How does a binder grip an exposed loop where tyrosine rings and greasy side chains are mixed with charged ones? It has to cover the nonpolar patches while leaving partners for the polar groups and backbone. That was the problem posed by this site, a loop and its neighbouring helices on a Tdi1 domain-containing T6SS immunity protein from Streptococcus.

The target sequence: MSFFNLFKKQKETELFAHFLRKFPPGKQISNISAEQLANYNHRLPQELQDFLLQHGERELADGLLTIINPKDYQGTLNAWLGQDTLDRIPLFKTAFGDLIYYRHLDDTTSDIALLDIHYRQTPVLAYQWQDFFSQLALEDQFTTDLLKQPLYQEAVKSLGPLAPNECYFFTPALVFGGSEQADYLDKGDLLVHHHILQNAV

The starting nanobody: QVQLVESGGGLVQAGGSLRLSCAASGISISRNEMAWYRQDPGKQRALVARIAVFGFTKYDDSVKGRFTISRDNAKNTVHLQMNSLKPEDTAVYYCNADLNQNGQSYWGQGTQVTVSS

Predicted structure:
Amino acid sequence: MSFFNLFKKQKETELFAHFLRKFPPGKQISNISAEQLANYNHRLPQELQDFLLQHGERELADGLLTIINPKDYQGTLNAWLGQDTLDRIPLFKTAFGDLIYYRHLDDTTSDIALLDIHYRQTPVLAYQWQDFFSQLALEDQFTTDLLKQPLYQEAVKSLGPLAPNECYFFTPALVFGGSEQADYLDKGDLLVHHHILQNAV
Amino acid sequence: QVQLVESGGGLVQAGGSLRLSCAASGISISRNEMAWYRQDPGKQRALVARIAVFGFTKYDDSVKGRFTISRDNAKNTVHLQMNSLKPEDTAVYYCNADLNQNGQSYWGQGTQVTVSS
């Protein structure tokens, strides 16, 4: 192994190590296999595929963030985006049912975006996928604002923990005049709630 | 009722500086990717700079190191600081918000930047 290859491997290991120190891995929900990721070859970087293979579907930070199997969420993401594609690859879900996904833009260009199901928006989060793990995810604002950690703590207290396929959400939905407040929280099946919100317009 | 209003354009000597501002109403810039585009006569609009929700930026290669995009969430305003201006920077500059959720994109009216040699 050359010096440059060893140095690159150490940097990539440190990149995920810092992220997982902030979002400690919890219980594994299921395995993710190389066969399941094969459709993302030439789209998803090998480093991200290895990350998924190593950890599987797994809660992070007590369920505030979850590593997901892309195959189980590809359909709902595509429905939100209005296109049938493998170039938008869901990697994480939040406790509130949002998805964080990788965008393959061309052979040299990629980024990380958010599917915000409550505001019905798909903003870009980082213009290089490495910056998501090494910078954005480590910011307090990511945890407090995007992941809604204070509201998550209220939700767990009032509604109890989530089952693996559940998320918290707002009743009424924010687009129908709801509010990001604990009194308006409910929980239920994530994919069912995605379907409800997708068809609400 | 989304409105983007650019200001700060004008005539400037080569090597000079300008600061463009984009005041937004009807949307929150804190939840949206914001961008500056330019348009040369007879051409399509081209990306100059963009800023992601949490502050990462991306620039066209021709302006890297000379232009800086920034936002002021409290004033709901996006800026483009343009330094070391060249005659080839002459164009109409547009502020842009791209919501993505239903293909909707909002544009300002544009502000002219003219750089004399």

Numbering runs sequentially along each chain, without an antibody scheme. All structures and effects here are a model's predictions, plausible but never measured. Each candidate carried swaps in the binder and was compared with the reference, the best design so far.

## Candidate 1

R31T+L99F was predicted to weaken binding sharply. In CDR1, the binder's R31 had rested against the target's Y119 and hydrogen-bonded to it, while L99 in CDR3 only grazed Q121 and T122. Threonine probably lacked arginine's reach, but the variant had no reliable placement, so new contacts could not be read.

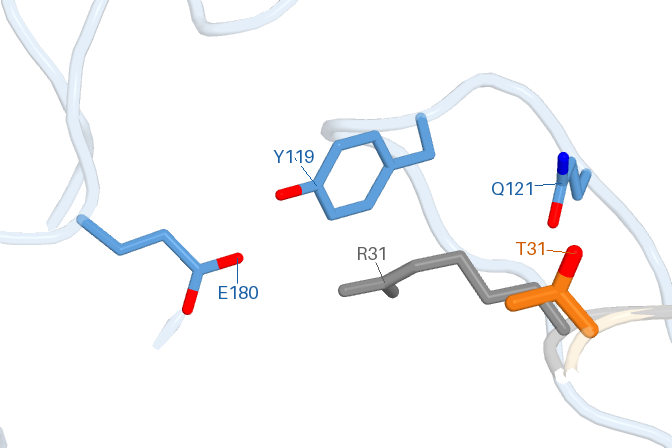
R31T near the target's Y119, Q121 and E180, with the old side chain gray, the new one orange and target residues blue. These views use one predicted model apiece and draw its polar contacts as dashes; the text counts only contacts that most of the models share.

## Candidate 2

With R31S+K58D+Q101R, predicted affinity fell steeply and the docking became uncertain. The binder's R31 had engaged the target's Y119, K58 had lain against Y127, and Q101 had touched Q121 and hydrogen-bonded to the backbone of R120. An arginine beside the target's R120 might be repelled, though any of the swaps could have been responsible.

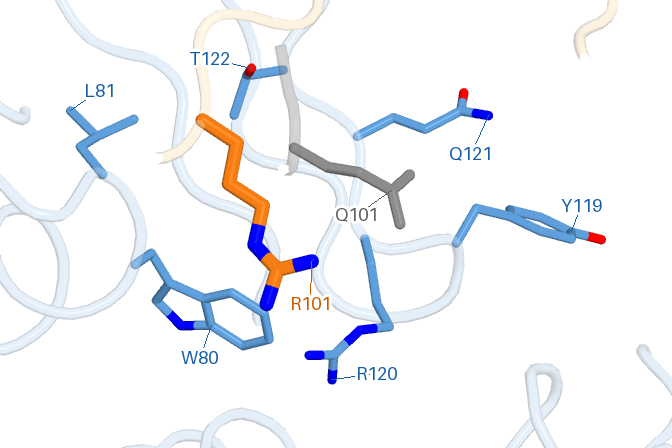
Q101R beside the target's Y119, R120, Q121 and T122.

## Candidate 3

F56W came out far behind in the prediction. The binder's F56, in CDR2, had nestled among the target's A126, Y127, D131, Q135 and L136. With tryptophan the model found no convincing complex, suggesting that the larger double ring did not fit between loop and helix.

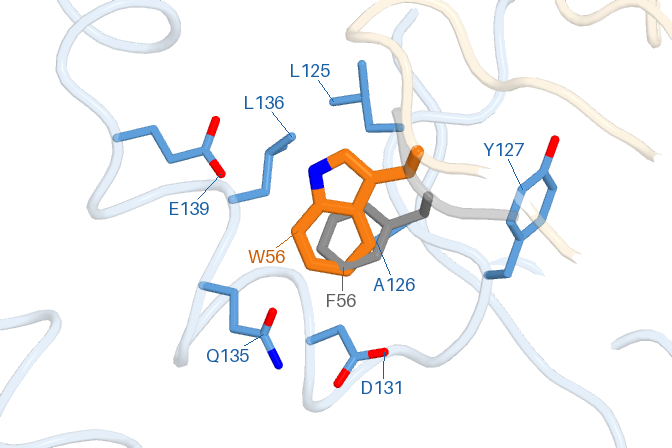
F56W among the target's A126, Y127, D131, Q135 and L136.

## Candidate 4

E33M+F54G+L99Y brought a large drop in predicted affinity and left the complex ill-defined. The binder's E33 had touched the target's V124 and hydrogen-bonded to Y127, while F54 had covered L125, L136, Q141 and L146. Methionine is a poor hydrogen-bond partner and glycine offers no side chain to bury, so either loss might have mattered, as might the added bulk at 99.

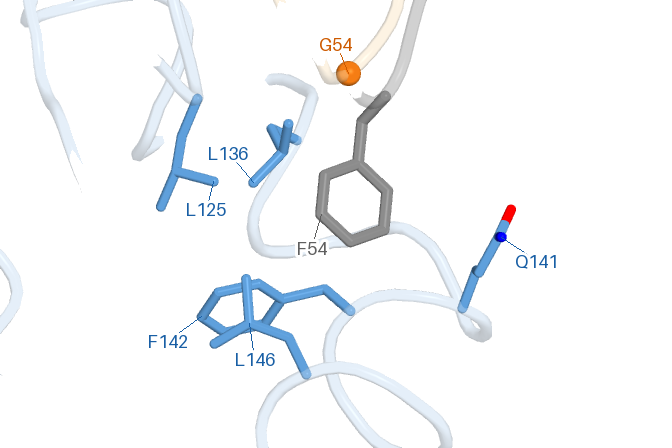
F54G facing the target's L125, L136, Q141 and L146.

## Candidate 5

A52N+T57I+K58N was predicted to weaken binding greatly, with no dependable arrangement emerging. All three binder positions had bordered the target's Y127: A52 through close contact and a backbone hydrogen bond, K58 by leaning on it, and T57 only faintly. Asparagine may have crowded the approach that alanine allowed.

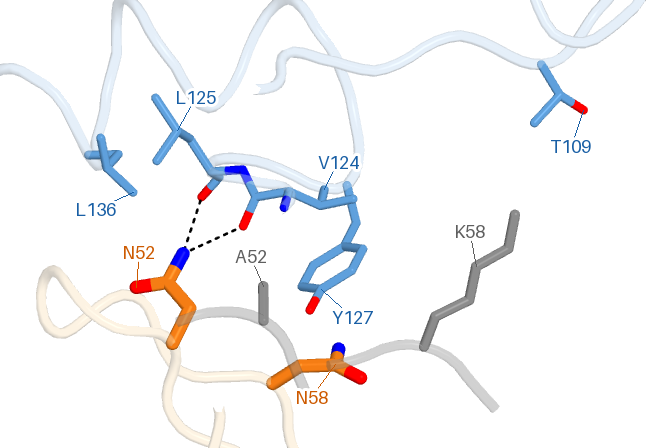
A52N and K58N near the target's V124, L125 and Y127.

## Candidate 6

For R50F+F54I+Q101L, the prediction fell far behind the reference and gave no trustworthy fit. The swaps altered the binder's contacts with the target's Y127, the leucine patch around L125, and R120, respectively. Leucine's side chain cannot hydrogen-bond as glutamine's can, so more grease may have meant a poorer match.

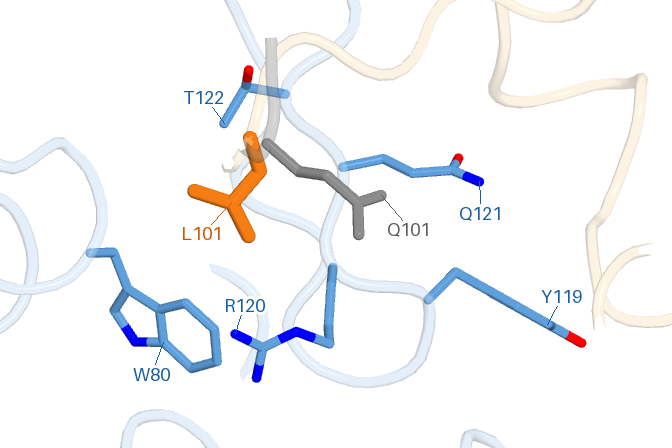
Q101L next to the target's R120, Q121 and T122.

## Candidate 7

Predicted affinity plunged with A52L+L99I, and the binder's position was unresolved. Its L99 had been peripheral, whereas A52 had sat close enough to the target's Y127 for a backbone hydrogen bond. As with asparagine, crowding at 52 was plausible, although never tested alone.

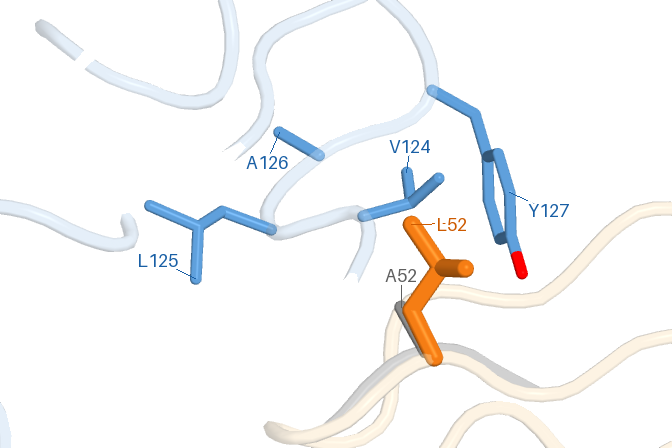
A52L laid onto the earlier design's pose, by the target's V124, L125, A126 and Y127.

## Candidate 8

F54Y+F56M came out ahead in the prediction and became the reference. The binder's Y54 kept the target's L125, Q141 and L146 but let go of L136. M56 kept A126, D131, Q135 and L136 but left Y127, and the binder's E33 lost touch with V124.

Lost contacts do not explain a gain. Perhaps flexible methionine fitted where tryptophan could not, or tyrosine's hydroxyl suited the patch's polar rim, but the credit belonged to the pair.

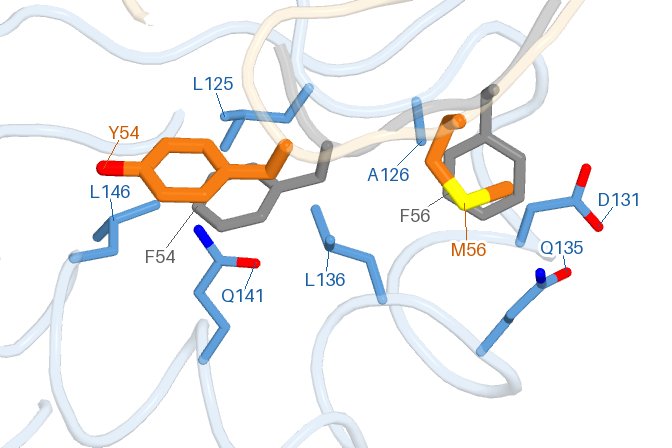
F54Y and F56M against the target's L125, A126, D131, Q135, L136, Q141 and L146.

## Candidate 9

K58E was predicted to strengthen binding and was carried forward. Like lysine, the binder's new glutamate lay against the target's Y127, while the binder's N100 lost its hydrogen bond to the backbone of T122. These contacts left the gain unexplained. Glutamate may have offered a more suitable charge with enough length to reach the ring; the shorter aspartate and asparagine had appeared only alongside other swaps.

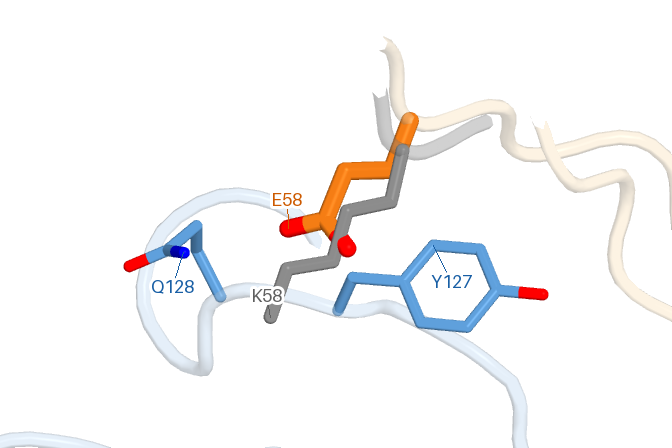
K58E beside the target's Y127 and Q128.

## Candidate 10

R31I+R50Y lowered predicted affinity drastically. The binder's R31 and R50 had rested on the target's Y119 and Y127, and without them the model could not settle on a complex. Arginine's flat, charged tip pairs well with aromatic rings, which neither replacement may have reproduced.

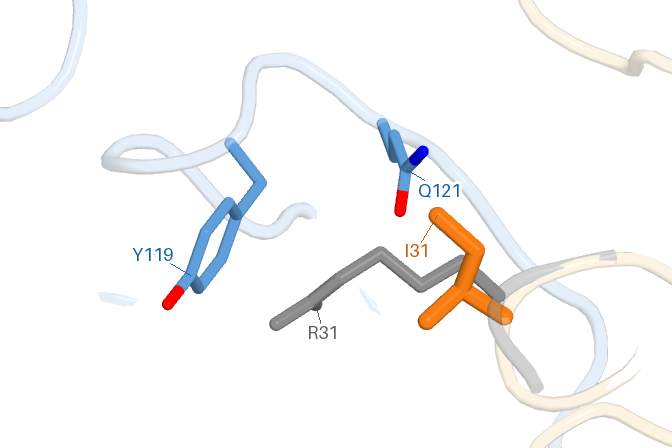
R31I laid onto the earlier design's pose, near the target's Y119 and Q121.

## Candidate 11

M56V+N100L trailed far behind in the prediction, with no credible docking. The binder's M56 had spanned the target's L125, A126, D131, Q135 and L136, while N100 only brushed T122, P123 and V124. Valine was perhaps too short for a space that had accepted phenylalanine and methionine, though leucine at 100 could also have interfered.

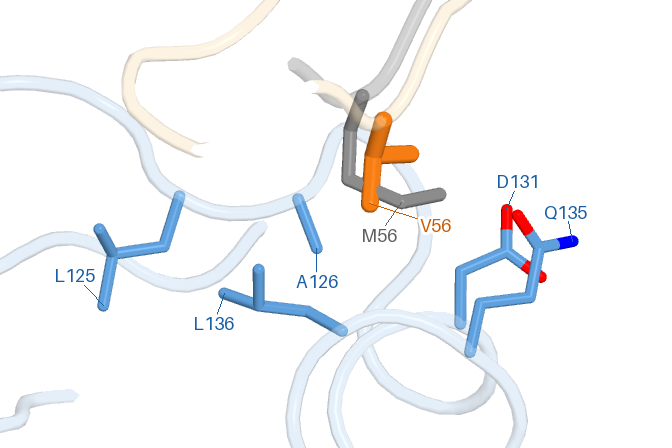
M56V among the target's L125, A126, D131, Q135 and L136.

## Candidate 12

Y54K was predicted to weaken binding severely. The binder's ring had covered the target's L125, Q141 and L146, and lysine yielded no well-defined interface. A charge among leucines was probably costly. Together with the glycine and isoleucine variants, this single swap suggested a need for an aromatic ring here.

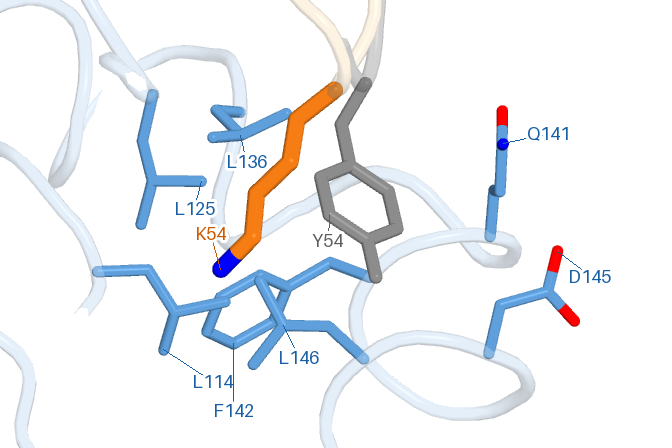
Y54K laid onto the earlier design's pose, among the target's L125, L136, Q141 and L146.

## Candidate 13

With R31F+R50L+I51L, predicted affinity again fell a long way and the placement was unreliable. The binder's I51 had scarcely met the target's Y127, so losing the arginines against Y119 and Y127 seemed the likelier cause. Nonpolar bulk apparently could not stand in for both.

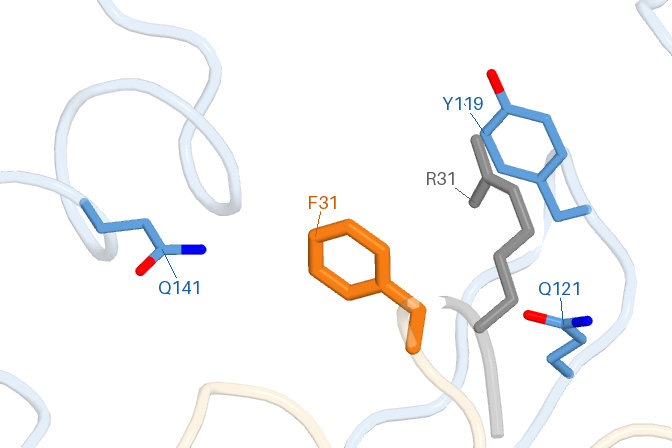
R31F laid onto the earlier design's pose, near the target's Y119 and Q121.

## Candidate 14

N100S left predicted affinity about unchanged, and the reference stayed. Where the binder's asparagine had only skimmed the target's T122 through V124, serine hydrogen-bonded to both the backbone and side chain of T122. Such bonds may do little more than replace those made with water.

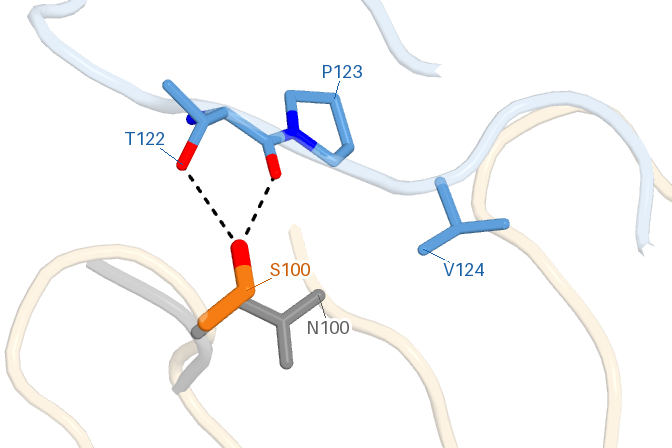
N100S alongside the target's T122, P123 and V124.

## Candidate 15

Predicted affinity rose with D98L+L99D+N100S, which became the reference. The binder's S100 now lay against the target's Q121 and P123 and formed a backbone-to-backbone hydrogen bond with T122. Over in CDR1, R31 gained a salt bridge with the target's D116 and a hydrogen bond to Q121.

Neither 98 nor 99 held a steady contact before or after. Since N100S alone had made little difference, one or both probably helped indirectly, perhaps by reshaping CDR3.

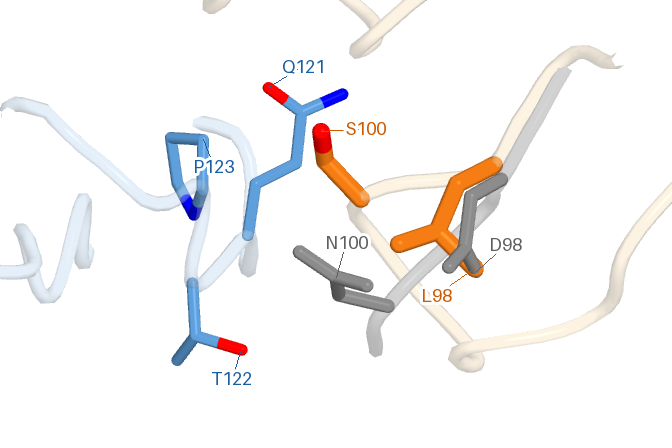
N100S and D98L by the target's Q121, T122 and P123, with the old binder laid onto the new pose.

## Candidate 16

R31N+V53L came out behind in the prediction and was set aside. The binder's L53 touched the target's P123 just as valine had. N31, however, gave up the D116 salt bridge, the Y119 contact and the hydrogen bond to Q121, which it now merely grazed. Losing arginine's charge and reach was the likelier explanation.

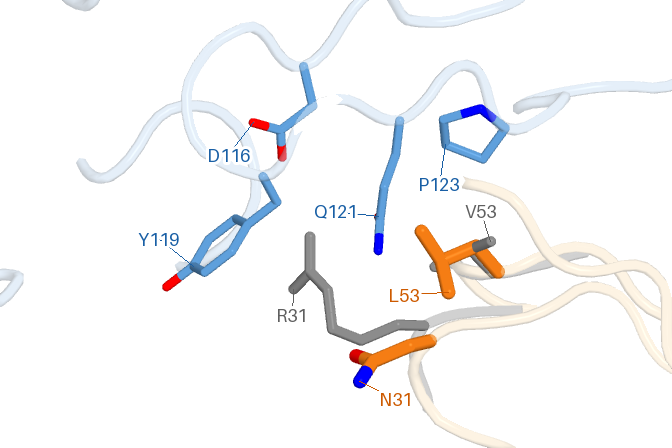
R31N and V53L near the target's D116, Y119, Q121 and P123.

## What the predictions favor

Candidate 15 was the best overall, carrying F54Y+F56M+K58E+D98L+L99D+N100S. It finished far ahead of the start in predicted affinity, with a confidently modelled interface.

Its sequence: QVQLVESGGGLVQAGGSLRLSCAASGISISRNEMAWYRQDPGKQRALVARIAVYGMTEYDDSVKGRFTISRDNAKNTVHLQMNSLKPEDTAVYYCNALDSQNGQSYWGQGTQVTVSS

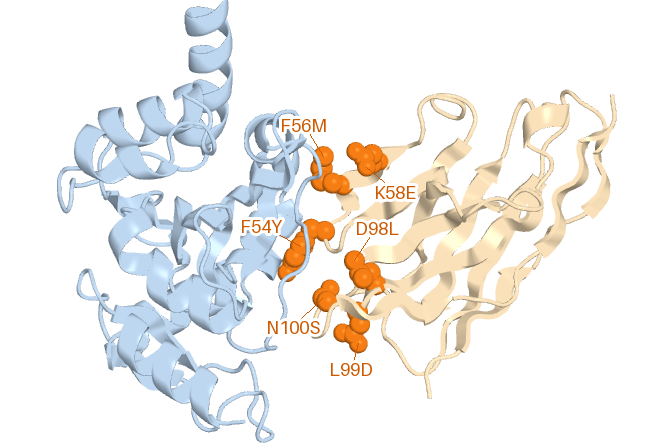
The whole final complex, with the target pale blue, the binder pale orange and side chains that differ from the start as orange spheres.

The predictions favored a binder that surrounded the target's Y127 with a hydrogen-bonding E33, a long R50, a small A52 and glutamate at 58. They favored an aromatic ring at 54 over the target's L125 and L146, with a medium-sized nonpolar residue such as methionine at 56 against L136. Along the target's loop, the binder's R31 reached D116, Y119 and Q121, V53 met P123, and a small S100 paired with the T122 backbone.

The clearest things to avoid were tryptophan at 56 and lysine at 54, each tested alone. Replacing R31 or R50, or enlarging A52, also accompanied lower predicted affinity every time, though always in combination with other swaps.